The target is an N-acetyltransferase from Bacteroidota.

Target sequence: MNASLSIRKVEKRDEPYLAAIIRAVFEEHNAPKKGTVYSDPTTDYLYDLFENADSILWVAEWNQQLVGCCGVYPTEGLPIKTAELVKFYISPNARGFGIGKQLIKKSIASAKEMGYEKLYLESMPQFSKAVDFYNRLGFKSLEKAMGNSGHTSCSIWMLLSLETLED

Starting binder sequence: MSPEEMDAVLEAIVEFYRETGQERNPEVAAILRDAVENPFRDEEAFHRFLRRLARAISPRHAI

A model of the two together, with the target as the first chain:
Amino acid sequence: MNASLSIRKVEKRDEPYLAAIIRAVFEEHNAPKKGTVYSDPTTDYLYDLFENADSILWVAEWNQQLVGCCGVYPTEGLPIKTAELVKFYISPNARGFGIGKQLIKKSIASAKEMGYEKLYLESMPQFSKAVDFYNRLGFKSLEKAMGNSGHTSCSIWMLLSLETLED
Amino acid sequence: MSPEEMDAVLEAIVEFYRETGQERNPEVAAILRDAVENPFRDEEAFHRFLRRLARAISPRHAI
Repeated sequence: MNASLSIRKVEKRDEPYLAAIIRAVFEEHNAPKKGTVYSDPTTDYLYDLFENADSILWVAEWNQQLVGCCGVYPTEGLPIKTAELVKFYISPNARGFGIGKQLIKKSIASAKEMGYEKLYLESMPQFSKAVDFYNRLGFKSLEKAMGNSGHTSCSIWMLLSLETLED
Repeated sequence: MSPEEMDAVLEAIVEFYRETGQERNPEVAAILRDAVENPFRDEEAFHRFLRRLARAISPRHAI
């Protein structure tokens, strides 16, 4: 039973807690800090970042504490009707309880409701456990980054077709 | 948030985007230049700047 679990849209008050979760996840995985979201000052302003009408950021509250997030963003340079799955982070103490699955399924459903046909993501080898999870959800690996995003720290690119998913 | 704090955050954003090459996007470059040249009057102006920036870049690619 998922008593005390609430998944809701991000609010302004969440910003410091989300930033802390993201940075703690980077530290846990020994992920690169320089040139990544860890060091990006906009990581402290996620509510403002997701006020775009074509985007959404879901947060998970578990036992009255923020423990994770996942969102959809209309990233520049992607093909028409393709959005990016972004900001998928879960606090270590909240993993293994199905919270991440609920967050990502909520994000996928939102992308479909918004009229997107495909969902793109990028990841790093340091987060390799999530890759197996994405594969089980139907994401397929790509040989190169989609769009004109320039150089990034990511080397894993995946795509999900929303049209073929069971409702 | 004080004007000094908003200016410090802007400086950090400009430096980060310059370091990561995001200023090669002409829309990002224009947004950053405008913010440097027009000090924020209040927090509302600062938050509008953040939203403009967000529309021009991917949150994923802001790393």

Every structure and binding outcome here comes from computation, not from experiment.

Would I13T/S58D likely compromise the hold of the starting binder, our reference? Binder I13, in helix 1, rests on target P41, and loop residue S58 hydrogen-bonds to target T75 and E84.

Prediction: Yes, it likely would. The candidate has no reliable pose. Aspartate may be repelled by E84, and threonine offers P41 less nonpolar surface.

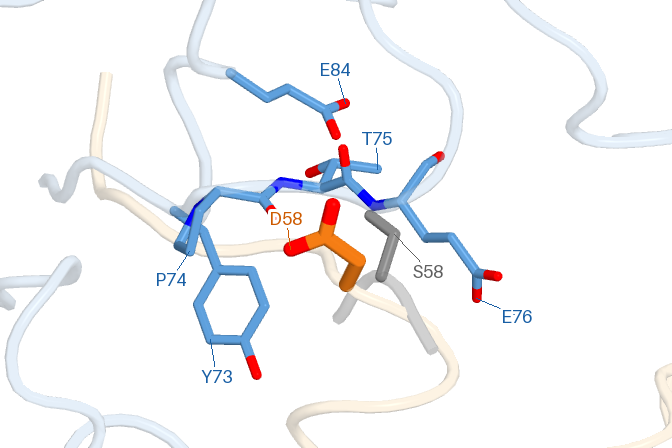
S58D, overlaid on the reference pose near target T75 and E84, with the old side chain gray, the new one orange and target residues blue. In every panel, a dashed line is a polar contact in that particular model; the description keeps to bonds found in a majority of the models.

Might the L50G/A56Q candidate be expected to bind more poorly? In binder helix 3, L50 lies against target Y45 and D48, while A56 grazes target E76.

Prediction: Yes, poorer binding is expected, and the placement is uncertain. Glycine removes a packing side chain and may destabilize the helix.

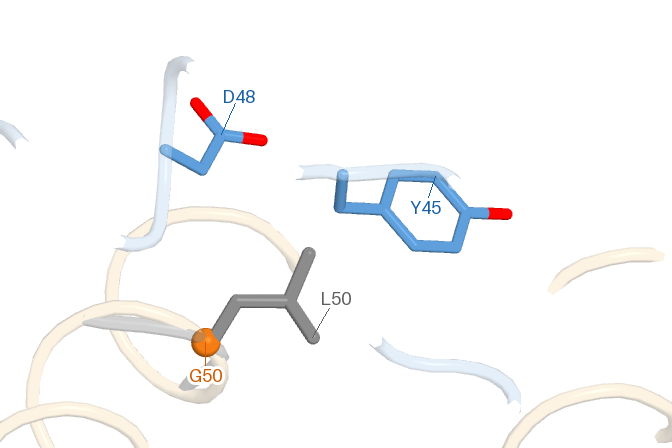
L50G, overlaid on the reference pose beside target Y45 and D48.

How would binding shift with F16Q/R41P/R60F? Binder F16, in helix 1, covers target G35, S39, D40 and P41. In the binder's loops, R41 has no lasting contact and R60 meets target E84 and E122.

Prediction: It would likely weaken. No dependable pose emerges. Losing the broad F16 ring is one plausible cause among three simultaneous changes.

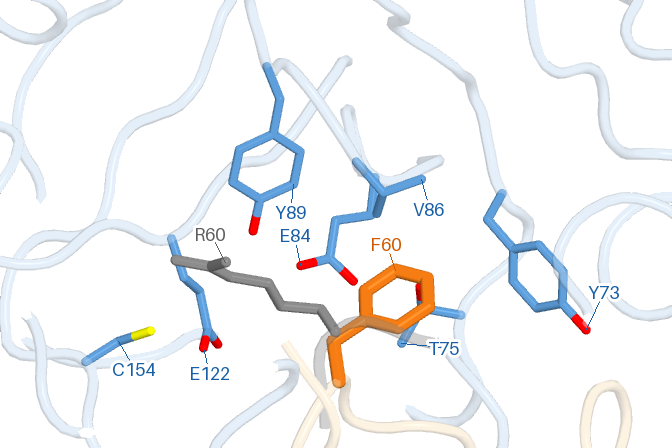
R60F, overlaid on the reference pose near target E84 and E122.

Does F46M/H47W bind more tightly or more loosely than the reference? In binder helix 3, F46 leans on target Y45 and H47 hydrogen-bonds to target D48.

Prediction: More loosely, with no clear docking position. Methionine gives up an aromatic pairing, and bulky tryptophan may fit poorly beside D48.

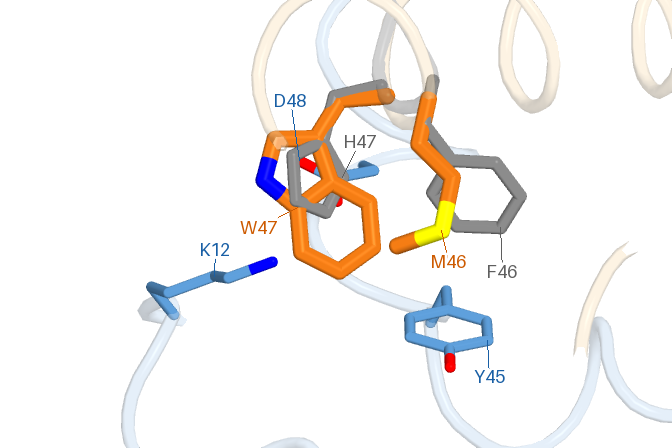
F46M/H47W with target K12, Y45 and D48.

Would F16I/F46D/A54G likely compromise the hold? Binder F16 and F46 sit on target P41 and Y45, respectively. A54, in helix 3, touches target L49, and its backbone hydrogen-bonds to target Y73.

Prediction: Yes, the hold probably suffers, and the pose is unresolved. Two aromatic contacts go at once, and aspartate may be unwelcome near the acidic D48.

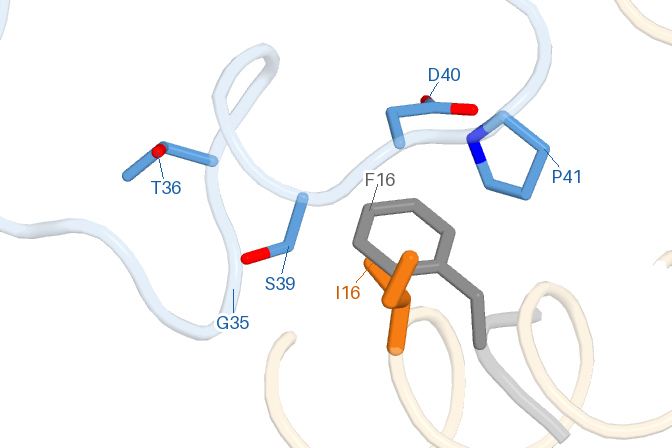
F16I with target G35, S39, D40 and P41.

Might R24H/R51Y be expected to bind more poorly? Binder loop residue R24 has no regular partner, whereas R51, in helix 3, forms a salt bridge with target E51.

Prediction: Yes, weaker binding is expected. The model cannot place the candidate reliably, perhaps because neutral tyrosine cannot replace that charge pair.

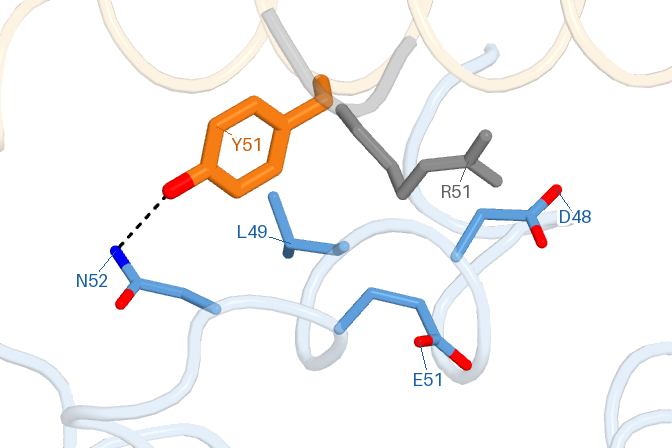
R51Y with target D48 and E51.

How would binding shift if the binder took on V9Y/A12V? In binder helix 1, V9 contacts target Y45 and A12 brushes target P41.

Prediction: It would likely weaken, leaving no trustworthy pose. Tyrosine may be too large for the space valine fills, though its effect cannot be separated from that of A12V.

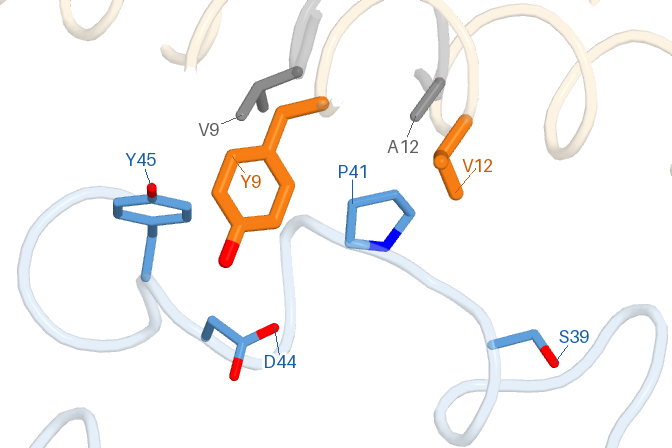
V9Y/A12V with target P41 and Y45.

Is N25G/R60L a tighter or a looser binder than the reference? Both positions are in binder loops: N25 makes no steady contact, and R60 lies against target E84 and E122.

Prediction: Neither; it should bind about as well. G25 also lacks a partner, and L60 settles on target T36, suggesting that the R60 contacts are replaceable. The starting design remains the reference.

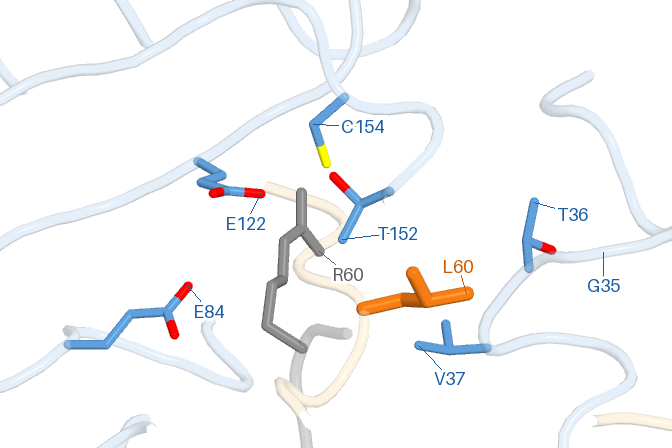
R60L with target T36, E84 and E122.

Would V9T/I57R/P59R likely compromise the hold? Binder V9 touches target Y45. I57, at the end of helix 3, skims target Y73, and P59, in the following loop, rests on that same ring.

Prediction: Unlikely; the hold would probably tighten greatly. This candidate becomes the reference.

The binder shifts, with T9 still on Y45. R57 pairs backbone to backbone with target E76 and hydrogen-bonds to the backbone of target S149. R59 pairs likewise with target P74 and bonds to the backbone of target P79, I80 and T82. Binder F16 gains target H151, and binder T20 and Q22 reach target G150, while the T20 contact with target G35 and the R60 contact with target E122 disappear.

The new hydrogen bonds plausibly drive the gain. Unlike proline, arginine has a backbone NH to donate, and its long side chain can reach exposed carbonyls. No edit is tested alone, however.

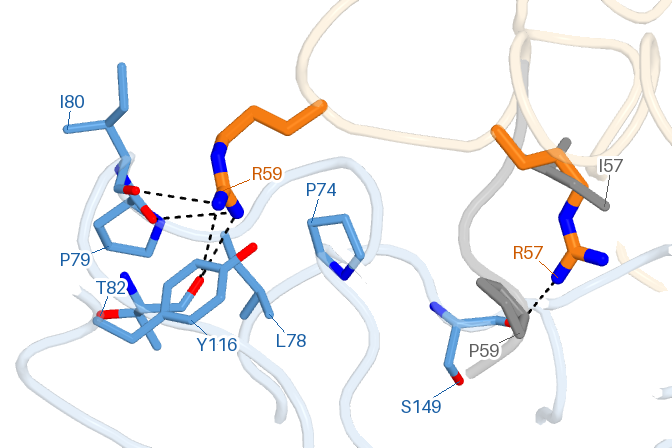
I57R/P59R with target P74, P79, I80, T82 and S149, the old binder overlaid on the new pose.

Might P39E/R59V be expected to bind more poorly? Binder loop residue P39 has no stable target contact, while R59 bonds to the target backbone at P74, P79, I80 and T82.

Prediction: Yes, poorer binding is expected. E39 finds no partner, and V59 only grazes target Y73 and K87. The binder moves, gaining contacts with target Y45 and G35 but losing G150 and H151. Valine's short, nonpolar side chain probably cannot anchor the loop.

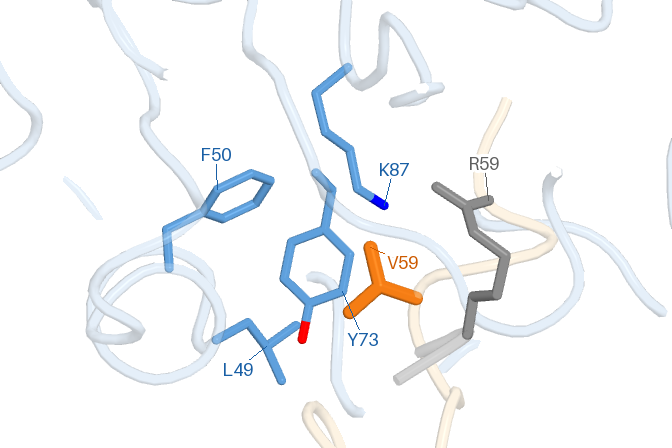
R59V with target Y73 and K87, the old binder overlaid on the new pose.

How would binding shift with F46Y/R51Y? Binder F46 sits against target Y45, and R51 now forms salt bridges with both D48 and E51 of the target.

Prediction: It would likely weaken sharply, with no settled pose. Both candidates carrying R51Y fare worse, which suggests this acidic patch prefers a positive charge, though each has a second edit.

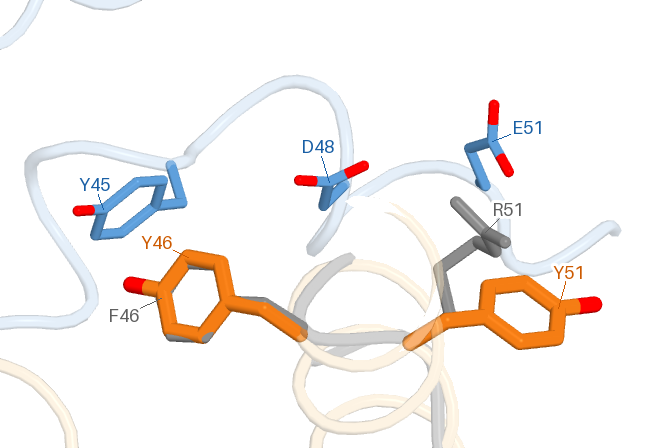
F46Y/R51Y, overlaid on the reference pose beside target Y45, D48 and E51.

Does M1F/F16Y bind more tightly or more loosely than the reference? The binder's terminal M1 brushes target Y45, and F16 is enclosed by target G35, S39, D40, P41 and H151.

Prediction: Far more loosely, and its position is uncertain. The snug site around F16 may not accommodate even an added hydroxyl, although M1F could contribute.

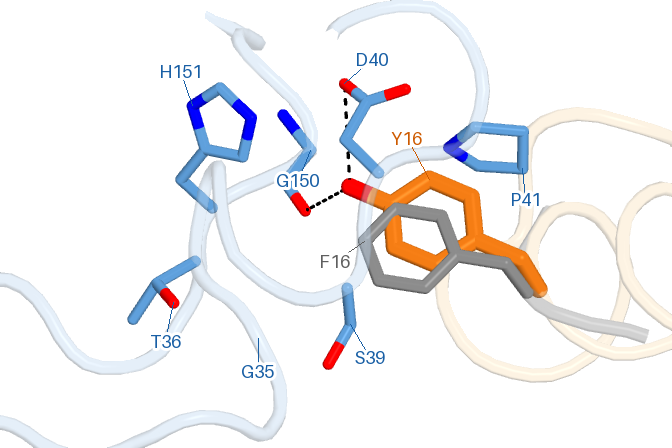
F16Y with target G35, S39, D40, P41 and H151.

Would T9V/S58T likely compromise the hold? Binder T9 contacts target Y45, and S58 now only skims target N52, Y73 and P74.

Prediction: Unlikely; the hold would probably tighten. Both edits carry forward. The restored V9 stays on Y45, and T58 nestles against Y73 and P74. Each edit puts a methyl group near a target ring, which may improve packing. The return to valine also suggests that V9T was not behind the earlier gain.

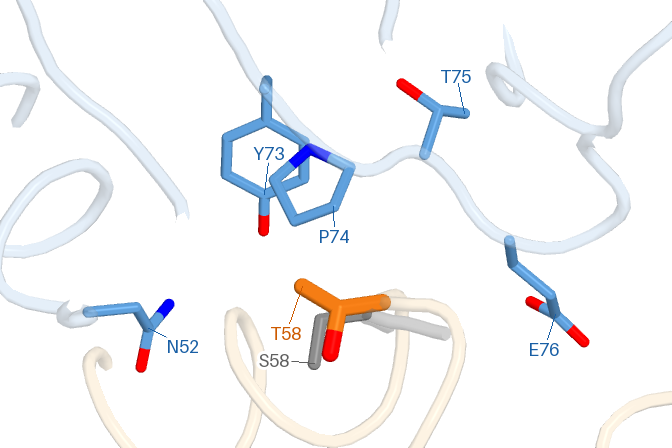
S58T with target N52, Y73 and P74.

Might A54S/H61D be expected to bind more poorly? Binder A54 touches target L49 and bonds through its backbone to target Y73. H61, in the binder's tail, has no consistent contact.

Prediction: No; it should bind better, and it becomes the reference. S54 keeps alanine's contacts and adds hydrogen bonds to target N52, Y73 and the L49 backbone. D61 just reaches target I80, binder I63 gains target G115 and Y116, and binder R59 loses its bond to target P79. A small hydroxyl seems well suited to the polar groups around position 54, though the tail may also help.

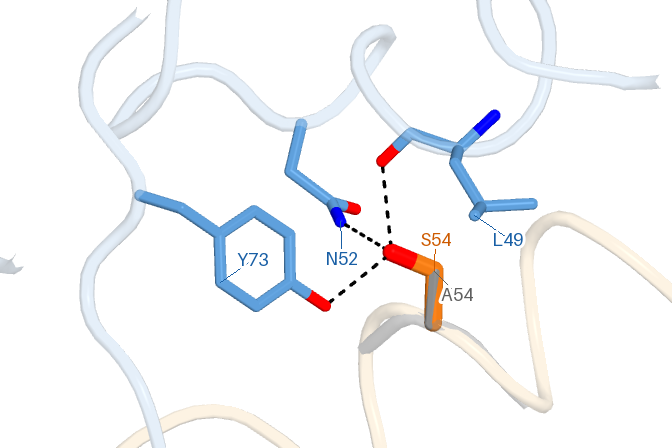
A54S with target L49, N52 and Y73.

How would binding shift with A12I/H47N/R55K/R59M? Binder A12 rests on target P41, H47 hydrogen-bonds to target K12 and D48, R55 grazes target N52, and R59 bonds to the target backbone at P74 and T82.

Prediction: It would likely weaken greatly, and no convincing pose remains. Methionine is long but lacks arginine's side-chain hydrogen-bond donors, as valine does. With four edits, the cause stays uncertain.

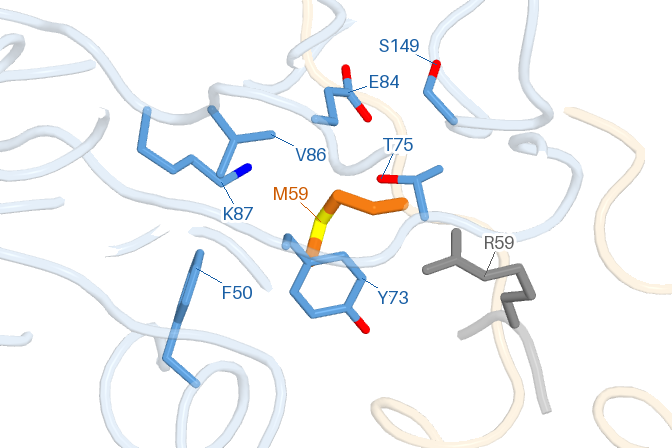
R59M, overlaid on the reference pose near target Y73, T75 and E84.

Is F16L/L50I/S54E a tighter or a looser binder than the reference? Binder F16 fills the site between target P41 and H151, L50 lies on target Y45 and D48, and S54 bonds to target L49, N52 and Y73.

Prediction: Much looser, without a reliable placement. Leucine lacks the flat ring of phenylalanine, and glutamate may be too large for the space serine occupies.

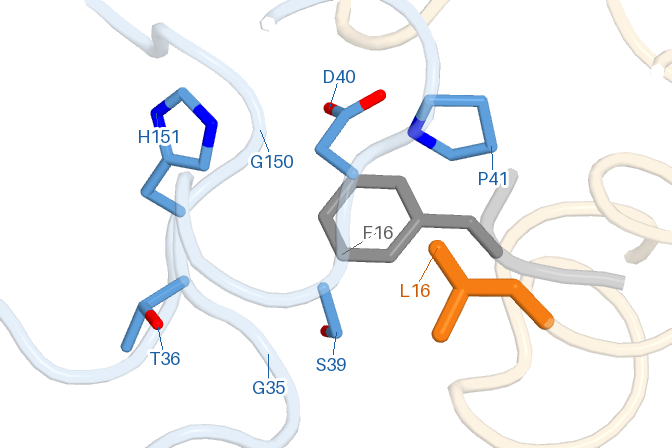
F16L with target G35, S39, D40, P41 and H151.

Would A12R/Y17F/H47R/L50I likely compromise the hold? In binder helix 1, A12 contacts target P41 and Y17 skims target D40 and T42. In helix 3, H47 bonds to target K12 and D48, and L50 meets target Y45 and D48.

Prediction: Unlikely; the hold would probably tighten. All four edits enter the reference.

R47 forms salt bridges with target E15 and D48 and lies along Y45. F17 packs against T42, which binder I13 leaves, and binder R59 gains target L78. R12 and I50 keep their predecessors' partners. The salt bridges may explain the gain, despite like charges nearby: binder R47 is close to target K12, and binder R12 to target R23. Since L50I is tolerated here, F16L or S54E more likely accounts for the previous candidate's decline.

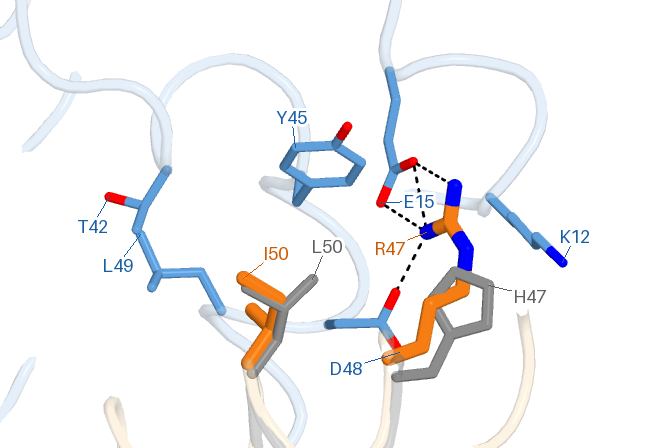
H47R/L50I with target K12, E15, Y45 and D48.

Might I13A/R60H be expected to bind more poorly? Binder I13 rests on target P41, while R60 now has no steady partner.

Prediction: Yes, far poorer binding is expected. A13 still touches P41, and H60 meets target Y73 and T75, but the pose shifts. Binder R57 gains target D40 and T42, and T20 regains target G35, while binder V9, R12 and F16 lose target Y45, P41 and H151, respectively. Alanine may be too small to seat helix 1, or histidine may draw the tail elsewhere.

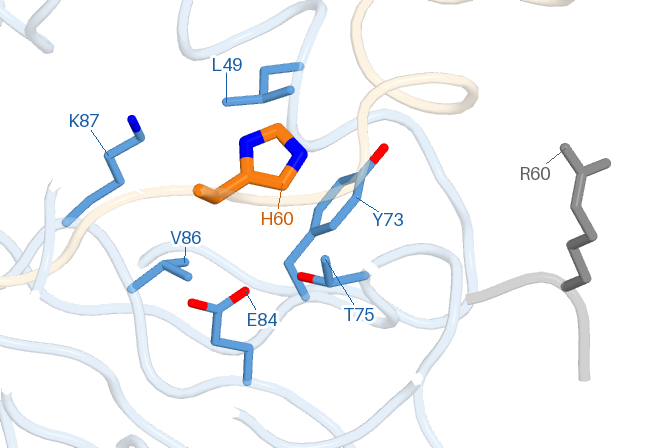
R60H with target Y73 and T75, the old binder overlaid on the new pose.

The best design overall carries A12R/Y17F/H47R/L50I/A54S/I57R/S58T/P59R/H61D. It has a confidently modelled interface and is predicted to bind far better than the start.

Final binder sequence: MSPEEMDAVLERIVEFFRETGQERNPEVAAILRDAVENPFRDEEAFRRFIRRLSRARTRRDAI

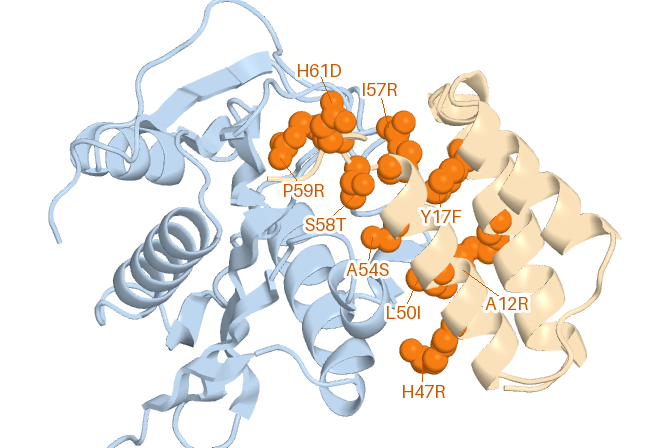
The final complex, with the target pale blue, the binder pale orange and side chains that differ from the start as orange spheres.

For this target, the predictions favor a nonpolar face against its P41, T42 and Y45: valine at binder position 9, isoleucine at 13, phenylalanine at 16, 17 and 46, and leucine or isoleucine at 50. Beside that face, they favor arginines at 47 and 51 to pair with target E15, D48 and E51, and a small serine at 54 between target L49 and Y73. At the end of helix 3 and just beyond, they favor arginines at 57 and 59, bonding to the target backbone at P74, E76, T82 and N148, with threonine at 58 against target Y73 and P74.

The predictions disfavor replacing F16 or F46, shrinking I13, putting glycine at 50 or 54, placing acids at 54 or 58, and removing arginine from 51 or 59. Because every candidate combines edits, these preferences are inferences from patterns, not isolated effects.